User: A histidine stands on a loop at this binding site, between two valines. The target is a peptidoglycan binding-like domain-containing protein from Streptomycetaceae, and the binder is a 66-residue minibinder.

Target: MTAKSFGRAVLAGAVAGTALLGLAGSASASDTAGYIGDGYANNSQAVWCVQHLINDVARNNNRATIDEDSIWGPQTKDQVLWFQAFVHVQPDGIVGPFTGDNILYRGDQKYGGKSGSCFAYVPSDSGLFE

Starting binder: MSKRFMKLLDENIKILGEFVKYYVENGLELTKEDVKEKAKEVADFTDEEIELLDRYLKSHAREMER

Predicted structure:
Amino acid sequence: MTAKSFGRAVLAGAVAGTALLGLAGSASASDTAGYIGDGYANNSQAVWCVQHLINDVARNNNRATIDEDSIWGPQTKDQVLWFQAFVHVQPDGIVGPFTGDNILYRGDQKYGGKSGSCFAYVPSDSGLFE
Amino acid sequence: MSKRFMKLLDENIKILGEFVKYYVENGLELTKEDVKEKAKEVADFTDEEIELLDRYLKSHAREMER
Repeated sequence: MTAKSFGRAVLAGAVAGTALLGLAGSASASDTAGYIGDGYANNSQAVWCVQHLINDVARNNNRATIDEDSIWGPQTKDQVLWFQAFVHVQPDGIVGPFTGDNILYRGDQKYGGKSGSCFAYVPSDSGLFE
Repeated sequence: MSKRFMKLLDENIKILGEFVKYYVENGLELTKEDVKEKAKEVADFTDEEIELLDRYLKSHAREMER
């Protein structure tokens, strides 16, 4: 048996690589996810989730869908504004936890809801899904 | 979240939104008793549904306050 002590050289590389400084997507509940909107980082997976889940609602409510291109732009902002007005929240174009919960609740439950892949990316008040 | 809760919420979402807006705009604390009273006024929410509505409306208020 080789008892190898290892002075974790991996730390140097990993630490330097992790100089991305916790910008990696949240590994936990969506209450740690960043806001989405003008001036935010707008992680592309988060933007796709917003586009896709709001489009689910739009299809059933006389609103045209937008491209699900993962790019935050004027069309995506307008869709968020529409959605916020549709669910009677303040339409400021910013997806925070309350807007995020409405998106996750009302979109399809494959991507949305507590068990969907979008839960990690869309800001949420985690107590609301309990 | 149950289909029944979502139906009651959607039927009253405008009234409940204006209720929260009033509290936030006037600097009033939205208490659980306030939520319970409003819930009983607008629909037949059960006690369990009122617990969920309380969390929902408090989340709404926090978003409006940012």

How do they meet?

Reply: All the structures and binding effects here are predictions, and none of these binders has been made or assayed. That histidine, target His88, lies against Ile13 and Lys14 of binder helix 1, whose Asp10 pairs with target Arg106. From helix 3, Tyr56, His60 and Glu63 gather around target Phe98. Binder Arg62 and Arg66 form salt bridges with target Asp125 and Asp92, respectively. Each step is compared with the parent sequence, the best design up to that point.

User: What does H60M do in helix 3?

Reply: It gives an equally good predicted binder, so the parent sequence stays. Methionine rests on target Val89 and Phe98 just as histidine does, which suggests that this greasy patch does not require a ring.

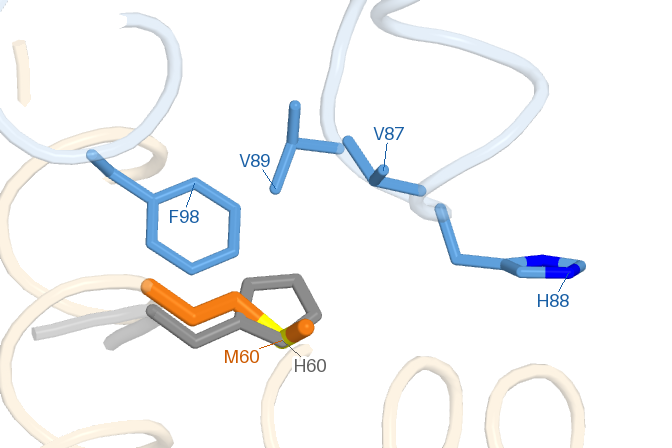
H60M, with the old side chain in gray, the new one in orange, and target Val87, His88, Val89 and Phe98 in blue. The close-ups each come from a single predicted structure, whose polar contacts are dashed; the text follows the consensus of the predictions, so the two can differ.

User: And L9A, L52I, H60D and R62E together?

Reply: That is a far poorer predicted binder, with no reliable placement on the target. Binder Leu9 and Leu52 only graze the surface beforehand. Asp60 would bring charge to the greasy patch, and Glu62 would face target Asp125 with a like charge. Either could hurt, but this step cannot separate the mutations.

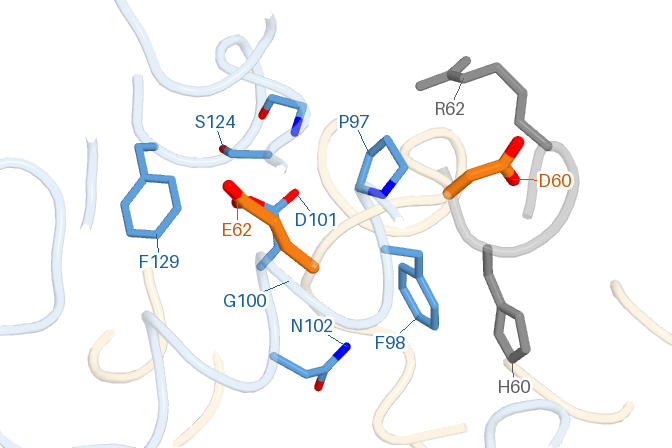
H60D and R62E, laid onto the earlier pose near target Phe98, Asp101 and Asp125.

User: What about H60I alone?

Reply: The result is a much poorer predicted binder. The packing on target Val89 and Phe98 gives way to an uncertain pose. Since methionine is tolerated, hydrophobicity alone seems insufficient; isoleucine branches close to the backbone and may fit or reach badly.

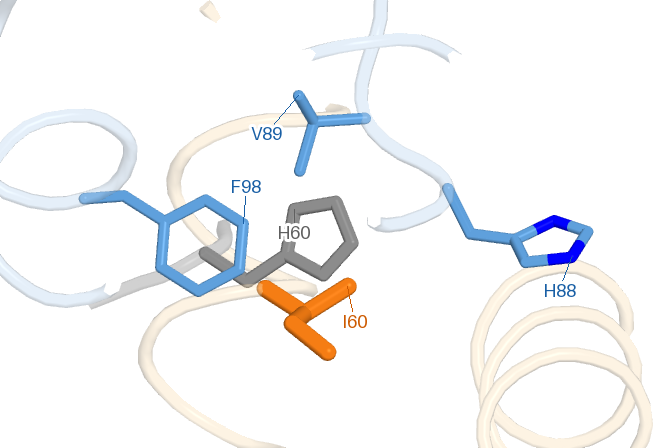
H60I beside target His88, Val89 and Phe98.

User: How does R55K, also in helix 3, fare?

Reply: It makes a better predicted binder and joins the parent sequence. Arg55 hydrogen-bonds to the backbone of target Gly127, whereas Lys55 forms a salt bridge with target Glu130. That charge pairing may explain the gain, perhaps helped by a new hydrogen bond from binder His60 to the backbone of target His88.

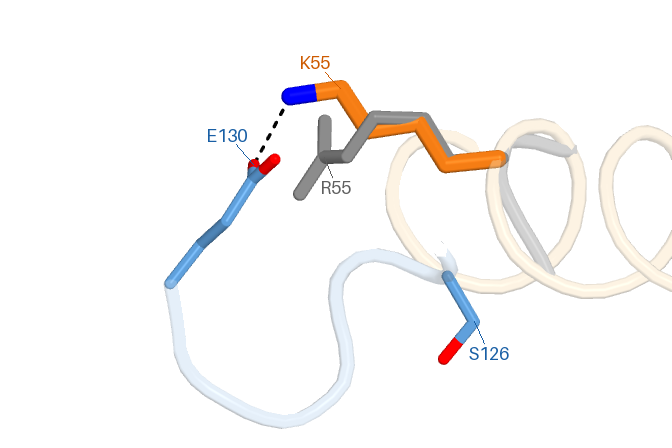
R55K near target Ser126 and Glu130, with the old binder laid onto the new pose.

User: What comes of M6K, D10E, E29D and L30I?

Reply: A far poorer predicted binder, whose pose is unresolved. In helix 1, lysine puts a charge where Met6 leans on target Tyr105, close to positive Arg106. Glutamate lengthens the side chain that pairs with that arginine. These seem likelier causes than the mutations at binder loop positions 29 and 30, which have no lasting target contact.

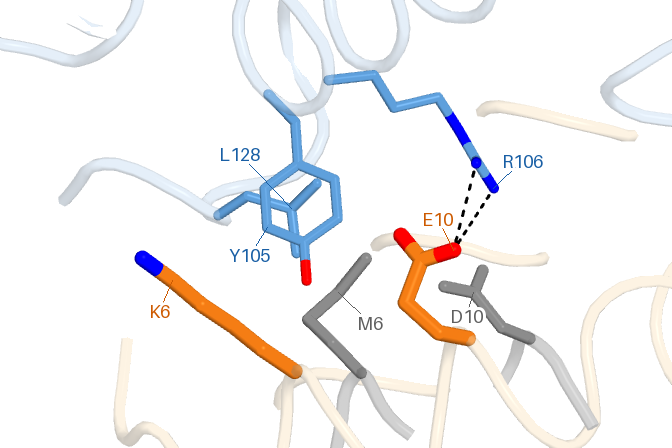
M6K and D10E with target Tyr105, Arg106 and Leu128.

User: And I13L, G17S, L52M and H60M?

Reply: This is a better predicted binder, and all four mutations carry forward. Leu13 keeps isoleucine's contacts with target Val87 and His88, while Ser17 settles against His88, which glycine hardly reaches. Position 52 stays peripheral. Met60 retains target Phe98 but gives up Val89 and the bond to the His88 backbone. A snugger fit of helix 1 around the histidine is plausible, though no single mutation can take the credit.

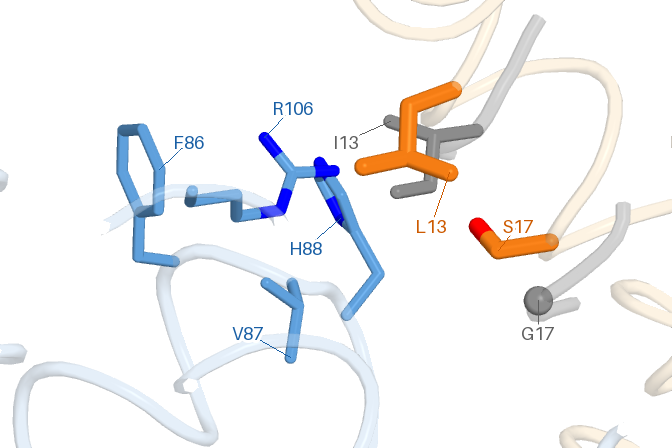
I13L and G17S near target Val87, His88 and Arg106.

User: What happens with M52N and E63N in helix 3?

Reply: The pair yields a much poorer predicted binder. Position 52 only brushes target Leu128 either way. Asn63 still meets target Phe98 but lacks glutamate's contact with Val89. Shorter reach may matter, as may asparagine's weak tendency to form helices.

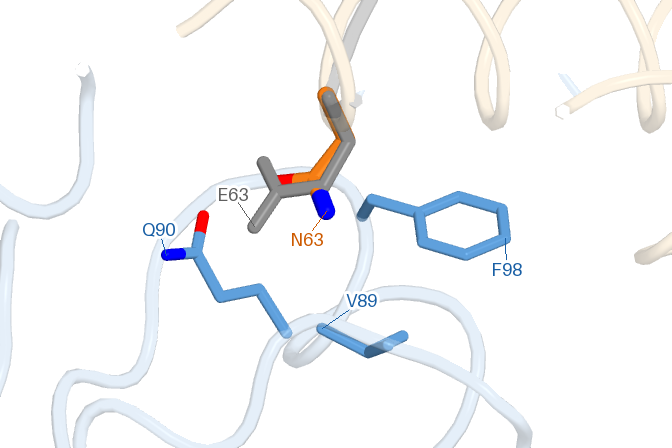
E63N near target Val89, Gln90 and Phe98, with the old binder laid onto the new pose.

User: How about L13K in helix 1?

Reply: It is a far poorer predicted binder. Lysine keeps contact with target His88 and hydrogen-bonds to the Phe86 backbone, but it loses Val87 and brings positive charge near Arg106. The new bond apparently cannot repay the lost packing and the repulsion.

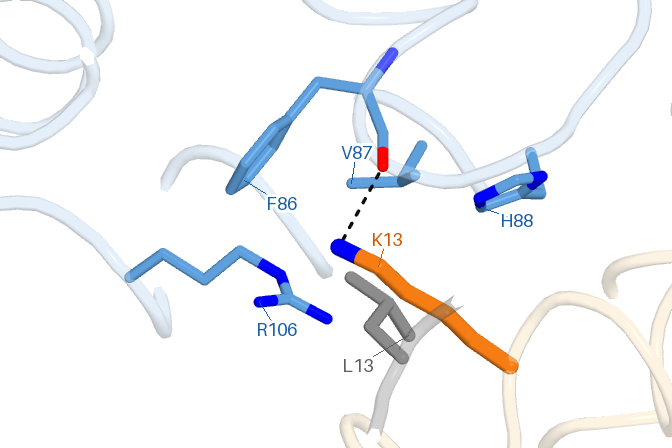
L13K among target Phe86, Val87, His88 and Arg106.

User: What do M6I and Y56N do?

Reply: They produce a much poorer predicted binder with no dependable pose. In the parent sequence, Met6 touches target Arg106, while Tyr56 lies against target Phe98, Asn102 and Leu128 and hydrogen-bonds to Asn102. Asparagine is too small to span that surface, making Y56N the likelier cause, although M6I may contribute.

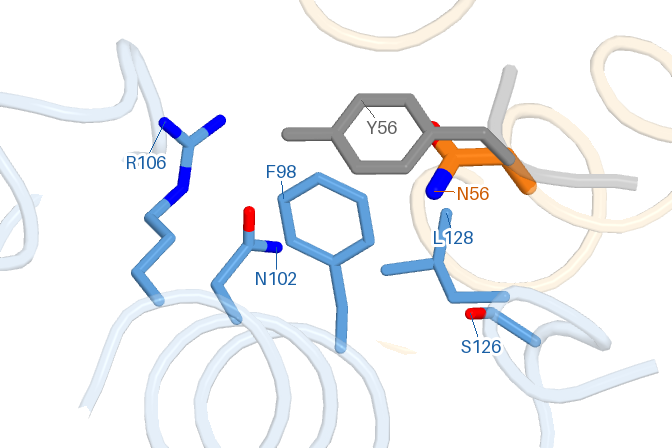
Y56N with target Phe98, Asn102 and Leu128.

User: And L13F with R62P?

Reply: A far poorer predicted binder results, and its position on the target is uncertain. Phenylalanine may crowd the spot that leucine fills by target Val87 and His88. Proline cannot keep the salt bridge to target Asp125 and probably distorts helix 3.

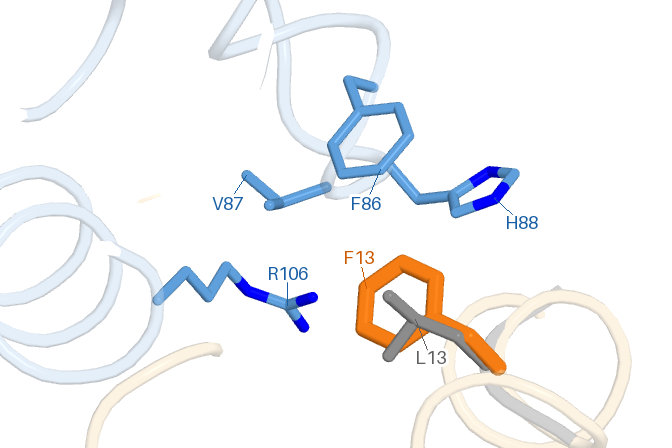
L13F, laid onto the earlier pose beside target Phe86, Val87 and His88.

User: What about L13S and R62G at those same positions?

Reply: This too is a much poorer predicted binder. Ser13 touches and hydrogen-bonds to target His88 but no longer reaches Val87. Gly62 has no side chain to offer target Asp125 and may loosen the helix. Both losses could contribute.

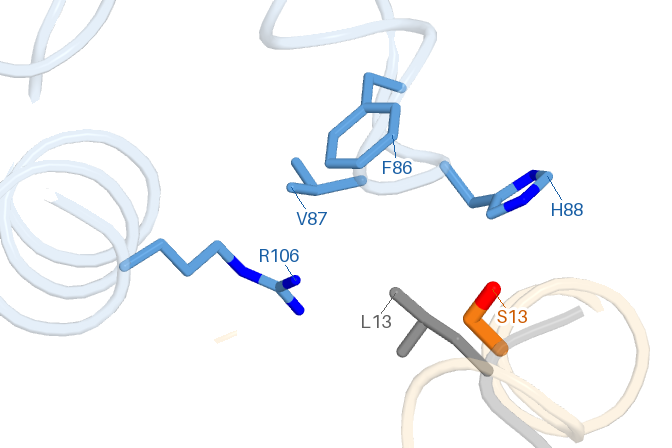
L13S near target Val87 and His88.

User: How does the loop mutation A43G turn out?

Reply: It is neither a better nor a poorer predicted binder, and it is not kept. Neither alanine nor glycine holds a target contact here. Binder Tyr56 loses its packing against target Leu128, at no evident cost.

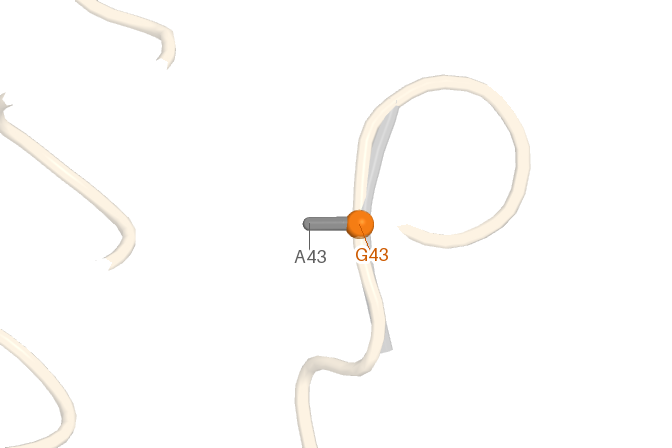
A43G, with the old binder laid onto the new pose and no target residue near enough to draw.

User: What follows from D10E, S59T, M60K and M64K?

Reply: The design is a far poorer predicted binder, lacking a trustworthy pose. Lys60 would put a charge where methionine covers target Phe98, and Glu10 could misalign the pairing with target Arg106. Binder Ser59 and Met64 make only glancing contacts beforehand. D10E has now appeared in two poor combinations, but its own effect is unknown.

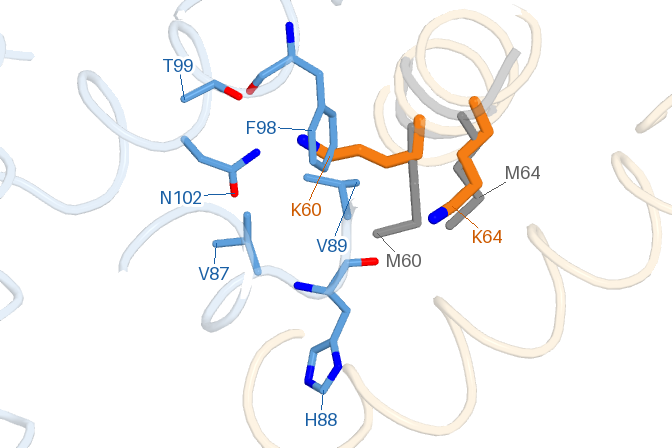
M60K and M64K, laid onto the earlier pose near target His88, Val89 and Phe98.

User: And K14I with R62F?

Reply: Together they make a much poorer predicted binder. Ile14 still lies on target His88, but Phe62 exchanges the salt bridge with target Asp125 for a faint touch on Tyr35. The binder shifts, and its Ser17 comes off target His88. The missing charge pair is a reasonable suspect.

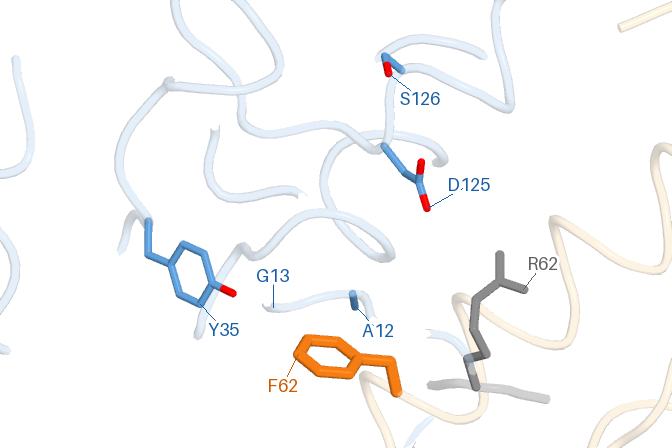
R62F with target Tyr35, Asp125 and Ser126.

User: What is the effect of M1Y, L13I, K14Q and E63H?

Reply: They give a far poorer predicted binder. At the binder's tip, Tyr1 keeps methionine's contacts with target Tyr105 and Leu128. His63 keeps target Val89 and Phe98 and adds a bond to the Gln90 backbone. However, Ile13 loses target Val87, Gln14 only skims His88, and binder Ser17 leaves it. A loosened helix 1 contact may be responsible, though isoleucine does reach Val87 in the starting design.

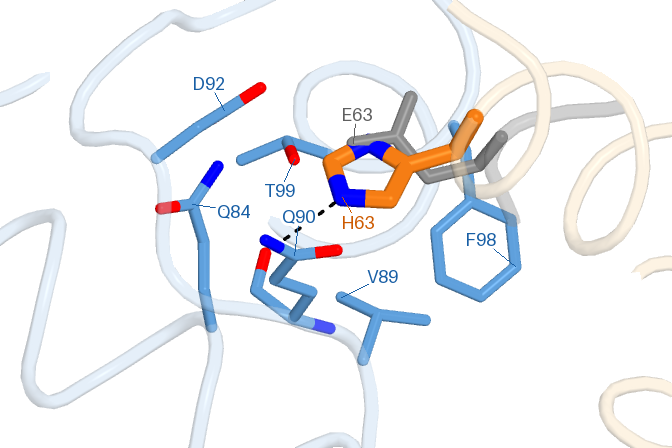
E63H near target Val89, Gln90, Asp92 and Phe98.

User: What does R62I do by itself?

Reply: On its own it makes a much poorer predicted binder. The salt bridge to target Asp125 disappears, and isoleucine finds no stable partner. This step isolates position 62 and suggests that losing arginine also hurts the earlier combinations containing glutamate, proline, glycine or phenylalanine there.

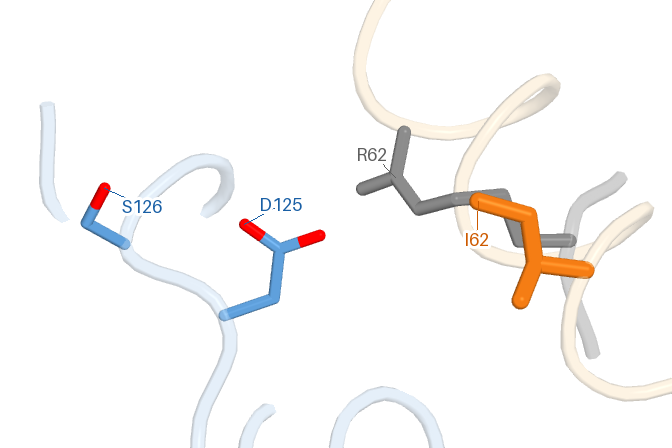
R62I beside target Asp125 and Ser126.

User: And M6L with K14L in helix 1?

Reply: That is a better predicted binder, and both mutations are kept. Leu6 rests on target Tyr105 as well as Arg106, where Met6 holds only the arginine. Leu14 preserves the contact with target His88 without lysine's charge. Binder Met1, Phe5 and Met52 also gain packing on target Phe129, Tyr105 and Leu128, respectively. A broader hydrophobic surface probably helps, though the share of each mutation is unknown.

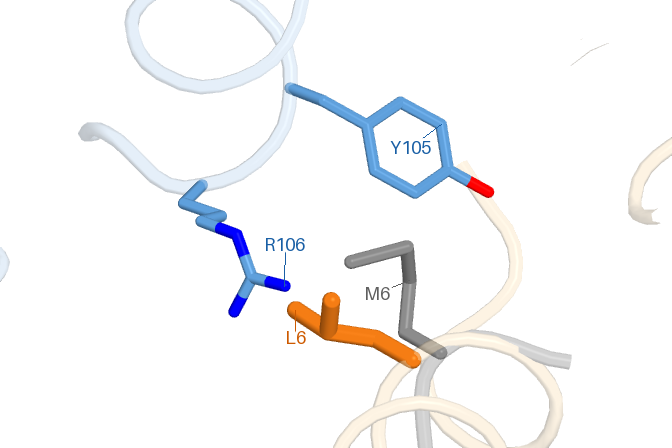
M6L with target Tyr105 and Arg106.

User: Which design is best overall?

Reply: The one carrying M6L, I13L, K14L, G17S, L52M, R55K and H60M. It is a far better predicted binder than the starting design, and its interface is modelled with confidence.

Final binder: MSKRFLKLLDENLLILSEFVKYYVENGLELTKEDVKEKAKEVADFTDEEIEMLDKYLKSMAREMER

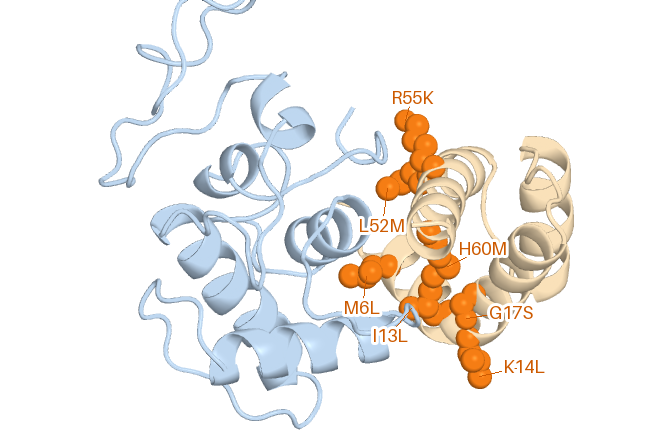
The whole final complex, with the target in pale blue, the binder in pale orange and the side chains that differ from the start as orange spheres.

User: What does this target want from a binder?

Reply: The predictions favor two helices with hydrophobic faces, flanked by matched charges. On helix 1, they favor Phe5 and Leu6 against target Tyr105, and Leu13, Leu14 and a small Ser17 around target His88, with Leu13 also reaching Val87. On helix 3, they favor aromatic Tyr56 across target Phe98, Asn102 and Leu128, with methionine at 60, where histidine also serves, and the long Glu63 side chain against Val89 and Phe98.

Among the charges, Arg62 opposite target Asp125 has the clearest support. Binder Asp10 and Arg66 keep their salt bridges to target Arg106 and Asp92, though neither is changed alone. Lysine is favored over arginine at 55, but it ends up against target Gly127 and Leu128, so its earlier bridge to Glu130 may not be the lasting reason.

The predictions disfavor replacing Arg62, placing lysine at 13 or putting isoleucine at 60. With less certainty, because those mutations come in groups, they also disfavor charge at 6 or 60 and shorter side chains at 56 or 63.